# Fitting a nanobody to a helix and loop of a DUF4242 protein

This site on a bacterial DUF4242 domain-containing protein poses a mixed chemical problem. A helix presents both kinds of charge beside loops rich in rings and nonpolar side chains, so a binder must bury carbon without stranding polar groups.

Target: MKKYLIKREMPGISQTPQDKLEEAGKNSESVLVEMRSEGKGINQVQSYIAGDCIFCVYQADSTELIHEHGERSHFPVTEISEISDVVEHDTSGQ

Starting nanobody: EVQLVESGGRLVRTGGSLRLSCAASGLKEGIFYASWFRQAPGKEREVVADILLDGGPKWHADFVKGRFTISRDNAKNTVYLQMNSLKPEDTAVYYCARGEFWGVESPAHWGQGTQVTVSS

Computed backbone of the complex, before any changes:
């Protein structure tokens, strides 16, 4: 299953109350649960709120599923990029 | 075009109840979310509650939880705000709004507002 970086342009999102963001996450996950019950391979991995955007990391069998999730959950899908690699630097040195 | 008309705002005593209504006409495809905002004199507009019109969840701001309930009647294209245990700090103009996306602070369509006044 490939990983994707999804940009969602949502002006003002960084000023959203935390409990409203948590409710948005619950709505998004309920859609994903329903899609998986339909036999569709899609999972949320992590989401970052930064500036006027949400940047999400998803695993999905296709980008069509990412668009379907956005339509069903009413979240914008501004850009999708396939993640080719993840790099972490060892910071344990002096 | 999209028109939103609020009704039901009036003067009530502390501890009282009201139901606000927001009737919509001219709704476009892609409008799935409705909300209530309020603006008290000298304050910025703030979101009170929202609901997804296609059967999704409701959300209520902490300052109204347990007291206010948003609801919908899609057959009538109407959204409601049931307001219980009203306090003087609930005094504001209440606006209904419609938008395409959940959680966005700037809905595309707004009503004219209805005044709610809570006396001590």
């Amino acid at each position: 299953m490939k990983k994707y970086l999804i940009k969602r342009e949502m002006p003002g999102i960084s000023q959203t109350p935390q409990d409203k963001l948590e409710e948005a996450g619950k709505n998004s996950e309920s859609v994903l649960v329903e899609m998986r019950s339909e036999g569709k391979g899609i999972n949320q991995v992590q989401s970052y709120i930064a500036g006027d955007c949400i940047f999400c990391v998803y695993q999905a069998d296709s980008t069509e599923l990412i668009h379907e999730h956005g339509e069903r959950s009413h979240f914008p899908v501004t850009e999708i990029s396939e993640i080719s690699d993840v790099v972490e630097h060892d910071t344990s040195g002096q | 075009e999209v028109q939103l008309v609020e009704s039901g705002g009036r003067l009530v005593r502390t501890g009282g109840s009201l139901r606000l209504s927001c009737a919509a006409s001219g709704l476009k495809e892609g409008i799935f979310y409705a909300s209530w905002f309020r603006q008290a004199p000298g304050k910025e507009r703030e979101v009170v509650a929202d609901i997804l019109l296609d059967g999704g969840p409701k959300w209520h701001a902490d300052f109204v939880k347990g007291r206010f309930t948003i609801s919908r009647d899609n057959a009538k294209n109407t959204v409601y705000l049931q307001m219980n245990s009203l306090k003087p700090e609930d005094t504001a103009v209440y606006y209904c709004a419609r938008g395409e996306f959940w959680g966005v602070e700037s809905p595309a369509h707004w009503g004219q507002g209805t005044q709610v006044t809570v006396s001590s």

All structures and binding effects here are computed, not measured. Numbering runs sequentially along each chain, without an antibody scheme.

Initially, the binder's Phe32 (CDR1), Leu52 and Asp54 (CDR2), and Phe101 and Trp102 (CDR3) surround target His74. Along the helix, binder Asp50, Trp59 and Trp102 meet target Lys20. Each design makes substitutions in the running best binder, and only improvements carry forward.

## The histidine loop and its surroundings

With Phe32Gly/Pro57Ile/Phe101Pro, predicted binding goes down. The phenylalanines had covered target His74, Phe75 and Pro76, and the proline lay against target Asn27. No reliable pose emerges, so blaming the lost aromatic surface is only an inference.

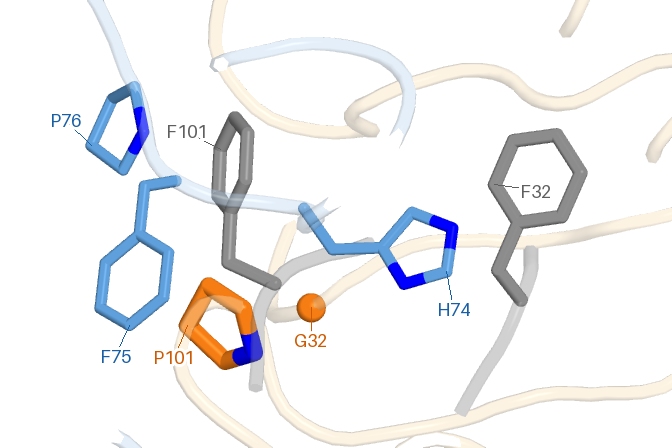
Phe101Pro and Phe32Gly near target His74, Phe75 and Pro76, with old side chains gray, new ones orange and target residues blue. Here and below, any dashes link polar atoms that lie close in one sampled model; a bond that most other predictions lack is treated as absent in the text.

Carrying Asp50Tyr/Phe101Tyr/Val104Pro, the modelled complex appears less stable than the running best. The binder cannot be placed with confidence. Losing the salt bridge from Asp50 to target Lys20 may matter, as may a proline constraining CDR3.

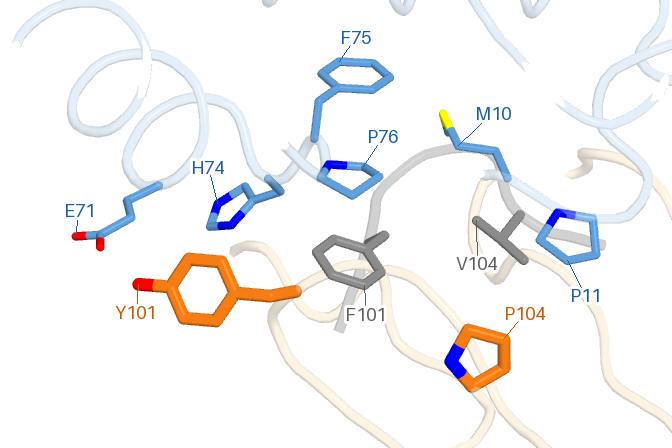
Phe101Tyr and Val104Pro near target Met10, Pro11 and Phe75.

## Along the helix

Should the binder carry Gly55Arg, its affinity is predicted to rise sharply. Glycine made no lasting contact, whereas arginine hydrogen-bonds to target Asn27 and Ser30, lies against Val31 and forms a salt bridge with Glu34. Its aliphatic stem and charged tip suit this mixed surface, and it joins the running best.

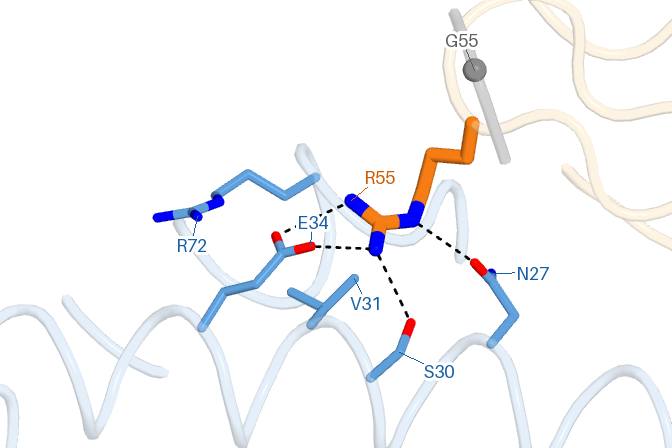
Gly55Arg beside target Asn27, Ser30, Val31 and Glu34.

Following Trp102Phe, the computed complex is less stable. Tryptophan reached target Met10, Lys20, Leu21, Ala24 and Phe75; phenylalanine lies against only Glu23 and Ala24. The backbone hydrogen bond to target His74 survives, suggesting that the smaller ring underfills the space between helix and loops.

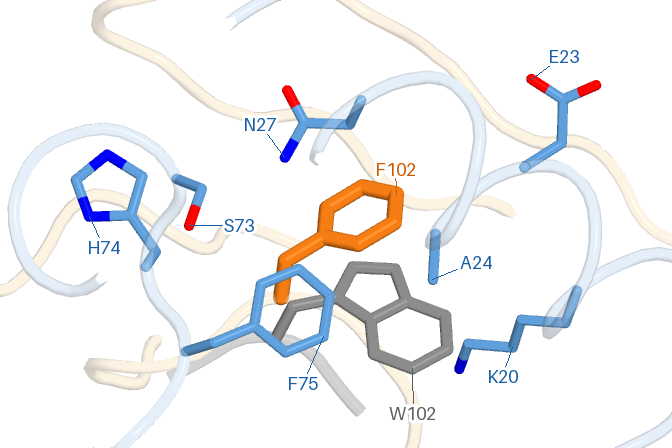
Trp102Phe among target Lys20, Glu23, Ala24 and His74.

Trp59Gln is predicted to be a strongly affinity-reducing change. The indole had hydrogen-bonded to target Asp19 while resting on Asp19 and Lys20. Glutamine can donate a hydrogen bond too, so the broad ring is probably what is missed, although the variant has no dependable pose.

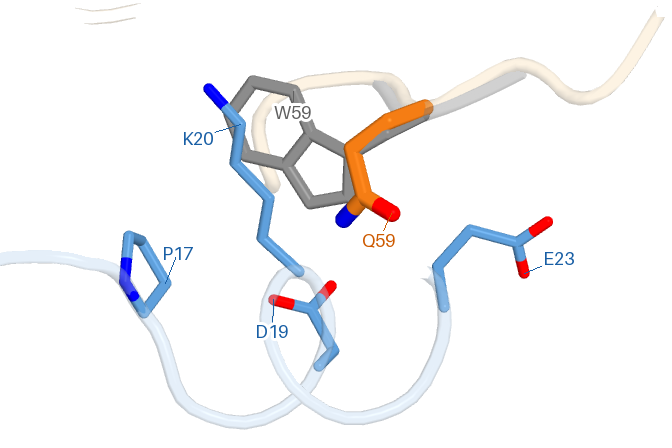
Trp59Gln, overlaid on the earlier pose, near target Asp19 and Lys20.

## Across helix and loops

With Pro57Thr/Phe101Tyr/Trp102Phe, expected binding drops. Thr57 only grazes the helix, much as proline did, and Tyr101 keeps the old loop contacts. Phe102 retains packing only with target Ala24, while binder Tyr33 loses a hydrogen bond to target Lys20. Since Trp102Phe is unfavorable alone, it likely contributes.

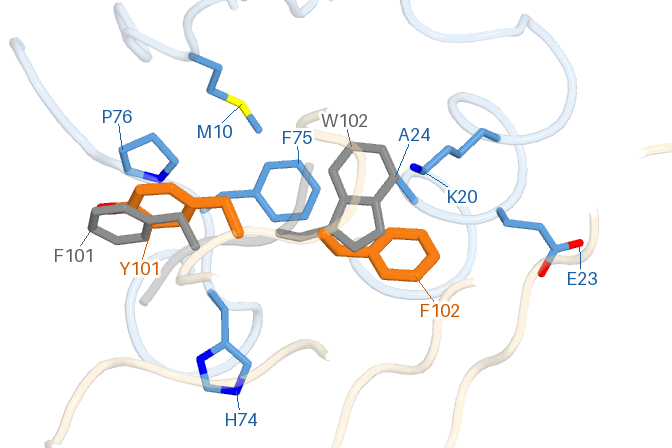
Trp102Phe and Phe101Tyr near target Ala24, His74, Phe75 and Pro76.

Carrying Phe32Ser/Lys58Glu/Trp59Tyr, the predicted complex looks less stable than the running best. Ser32 still meets target His74, Glu58 still skims Glu23, and Tyr59 preserves the bond to Asp19. New contacts form with target Pro17, Asp19 and Glu23, but apparently do not repay the losses: binder Lys65 gives up its salt bridge to target Asp19, Tyr33 its bond to Lys20, and Trp102 its contact with Met10.

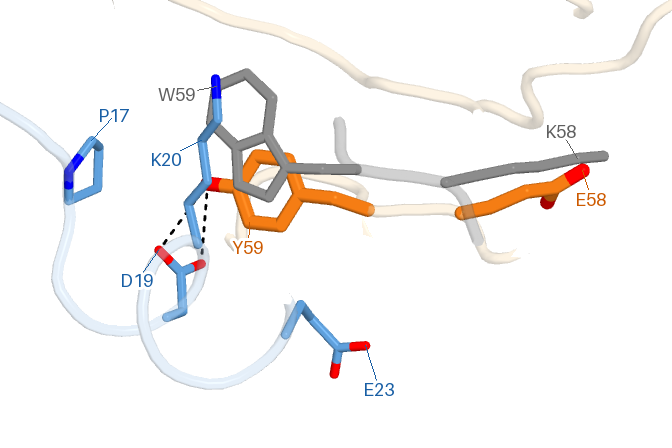
Trp59Tyr and Lys58Glu beside target Asp19, Lys20 and Glu23.

Should the binder carry Phe32Ile/Asp54Ser/Phe101Ile, its computed affinity falls steeply. Ile32 and Ser54 still engage target His74, but residue 101 leaves the His74 loop for target Met10. Binder Gly103 gains a backbone bond to target Thr16, while Tyr33 and Trp102 release target Lys20, and Trp102 also loses Met10. Branched side chains may be poor replacements for flat rings here.

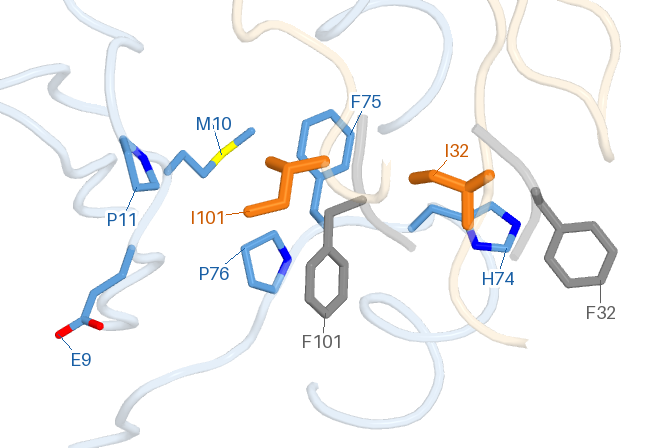
Phe101Ile and Phe32Ile near target Met10, His74, Phe75 and Pro76.

Following Arg55His/Pro57Tyr/Trp59Asp, the modelled complex is much less stable, and its geometry is uncertain. Histidine probably cannot match arginine's reach to target Glu34, and aspartate would put negative charge beside target Asp19 where the indole sat.

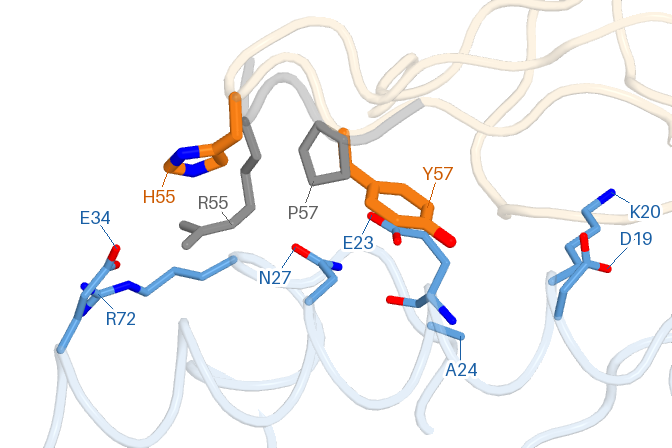
Arg55His and Pro57Tyr, overlaid on the earlier pose, near target Glu23, Asn27 and Glu34.

Phe32Thr/Tyr33Phe/Val104Glu greatly reduces predicted affinity. It removes a ring from target His74 and the hydroxyl that bonded to target Lys20, and adds charge near target Pro11. Without a trustworthy pose, any of these could be responsible.

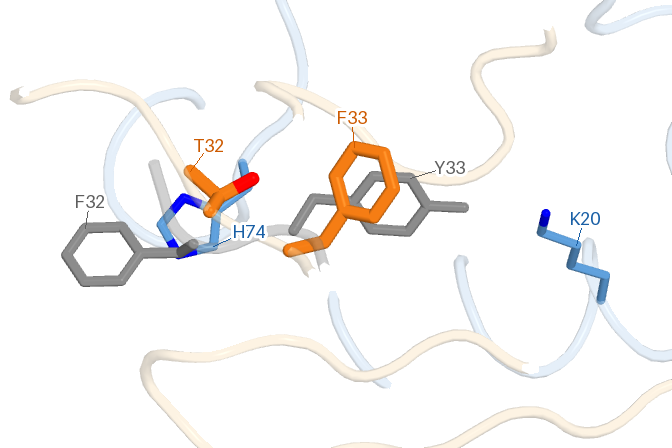
Phe32Thr and Tyr33Phe, overlaid on the earlier pose, near target Lys20 and His74.

With Phe32Tyr/Phe101Tyr/Val104Ser, predicted binding goes up, and all three carry forward. Tyr32 stays against target His74, Tyr101 keeps target Phe75 and Pro76 but not His74, and Ser104 gives up valine's faint touch on target Pro11. These contacts do not explain the gain; perhaps the hydroxyls suit a partly exposed rim.

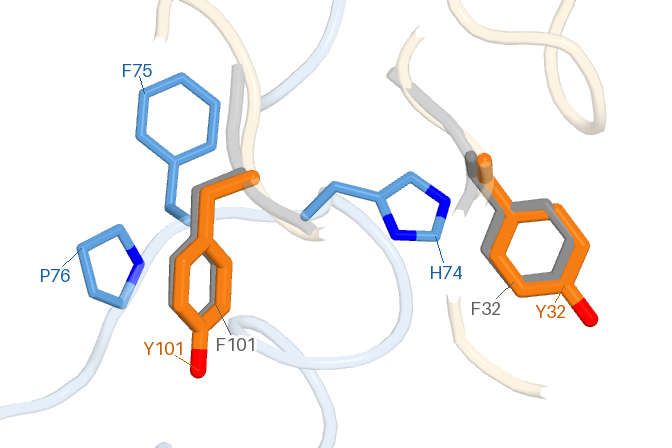
Phe101Tyr and Phe32Tyr beside target His74, Phe75 and Pro76.

Carrying Ile31Asn/Leu52Ile/Glu105Asp, the computed complex appears far less stable than the running best. Ile31 had no persistent partner, and Glu105 only brushed target Pro11 and Gly12, but Leu52 lay against target His74. Moving its branch point might spoil that fit, though no convincing pose is available to check.

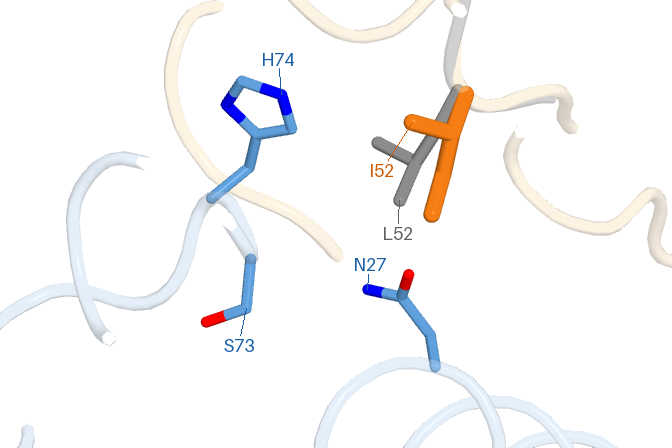
Leu52Ile, overlaid on the earlier pose, near target Asn27, Ser73 and His74.

## CDR3 and its neighbors

Should the binder carry Glu100Lys, its affinity is expected to fall. Both side chains make only glancing contact with target His74, so the contacts leave the cost of this charge reversal unexplained.

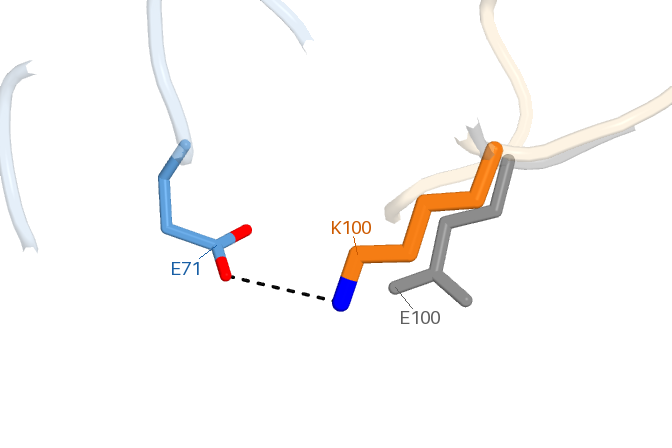
Glu100Lys near target Glu71.

Following Ile31Asn/Glu100Lys/Gly103Leu, the predicted complex is less stable. Positions 31 and 100 remain peripheral. Where glycine hardly reached target Lys20, leucine contacts Met10, Ile13, Lys20 and Ala24. However, binder Trp102 trades target Met10 and Phe75 for Glu23, suggesting that leucine competes for its space.

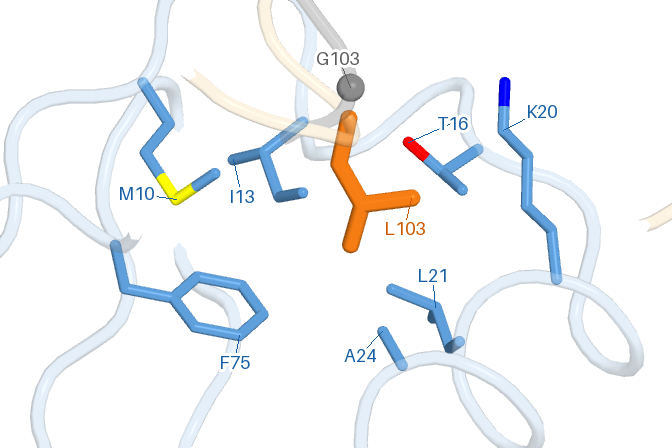
Gly103Leu among target Met10, Ile13, Lys20 and Ala24.

Tyr32Thr/Asp50Trp/Glu100Tyr is modelled as a strongly affinity-reducing change. The binder finds no well-defined placement. Plausibly it misses the ring against target His74, and a bulky neutral indole cannot replace the carboxylate paired with target Lys20.

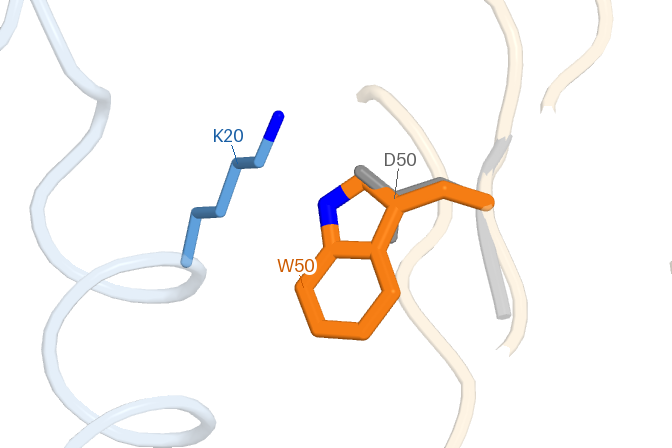
Asp50Trp, overlaid on the earlier pose, beside target Lys20.

## CDR2 at the middle of the helix

With Pro57Thr, computed binding goes down. Proline rested on target Asn27, whereas threonine lies against target Glu23 and gains no hydrogen bond. Proline's rigidity may be lost here without compensation.

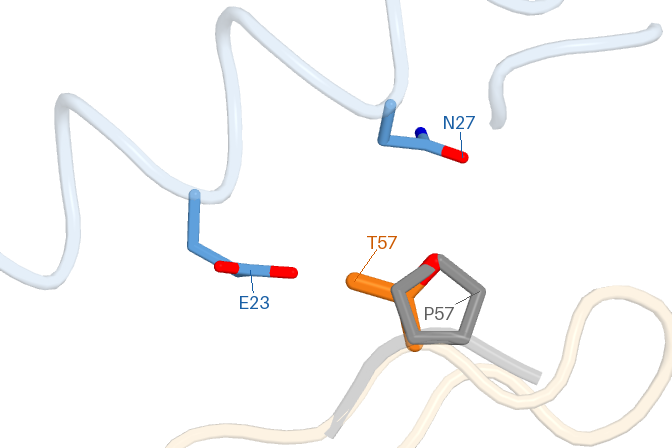
Pro57Thr near target Glu23 and Asn27.

Carrying Leu53Met/Pro57Thr/Glu100Lys, the modelled complex appears more stable than the running best, and all three are kept. Thr57 now retains proline's contact with target Asn27 and adds a hydrogen bond to it. Position 53 still has no steady partner, and Lys100 only skims target His74. Pro57Thr and Glu100Lys each lose alone, and Leu53Met is untested alone, so the new bond may help, but the credit belongs to the combination.

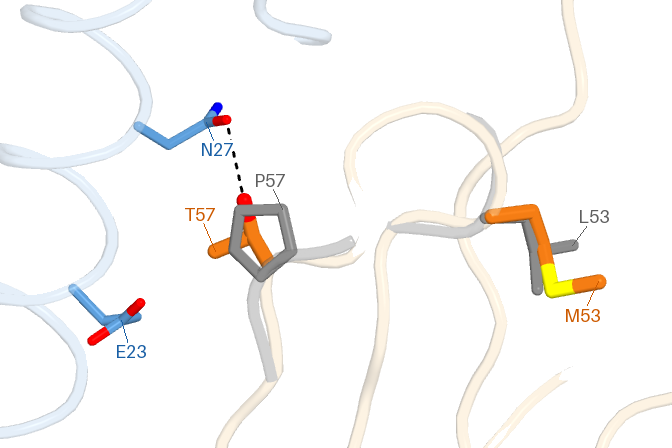
Pro57Thr and Leu53Met near target Glu23 and Asn27.

## The whole interface

The best design carries Phe32Tyr/Leu53Met/Gly55Arg/Pro57Thr/Glu100Lys/Phe101Tyr/Val104Ser. Its interface is confidently modelled, and it is predicted to bind far better than the start.

Final nanobody: EVQLVESGGRLVRTGGSLRLSCAASGLKEGIYYASWFRQAPGKEREVVADILMDRGTKWHADFVKGRFTISRDNAKNTVYLQMNSLKPEDTAVYYCARGKYWGSESPAHWGQGTQVTVSS

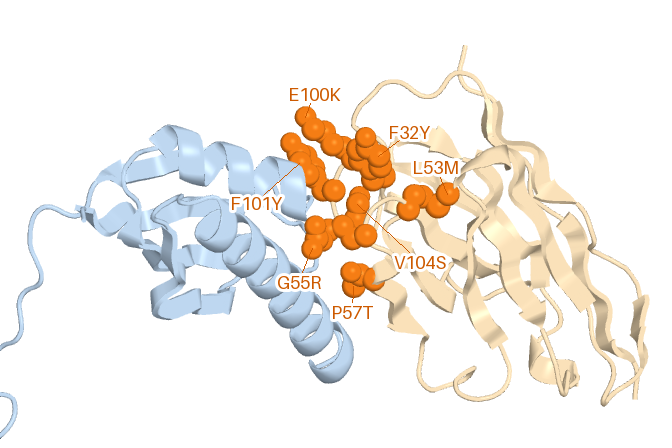
The final complex, with the target pale blue, the binder pale orange and side chains that differ from the start as orange spheres.

Along the helix, the predictions favor arginine at binder position 55, reaching from target Asn27 to Glu34; this is the only gain traced to a single substitution. They also favor tryptophan at 59 over target Asp19 and Lys20, and tryptophan at 102 between helix and loops.

Less directly, they support aromatic rings at binder positions 32 and 101 around the target's His74 loop, with Leu52 and Asp54 alongside, and a carboxylate at 50 facing target Lys20. Threonine at 57 is favored only in the combination where it bonds to target Asn27. The predictions argue against shrinking the tryptophans, stripping the rings, breaking the salt bridges or crowding binder Trp102, even when new contacts appear elsewhere.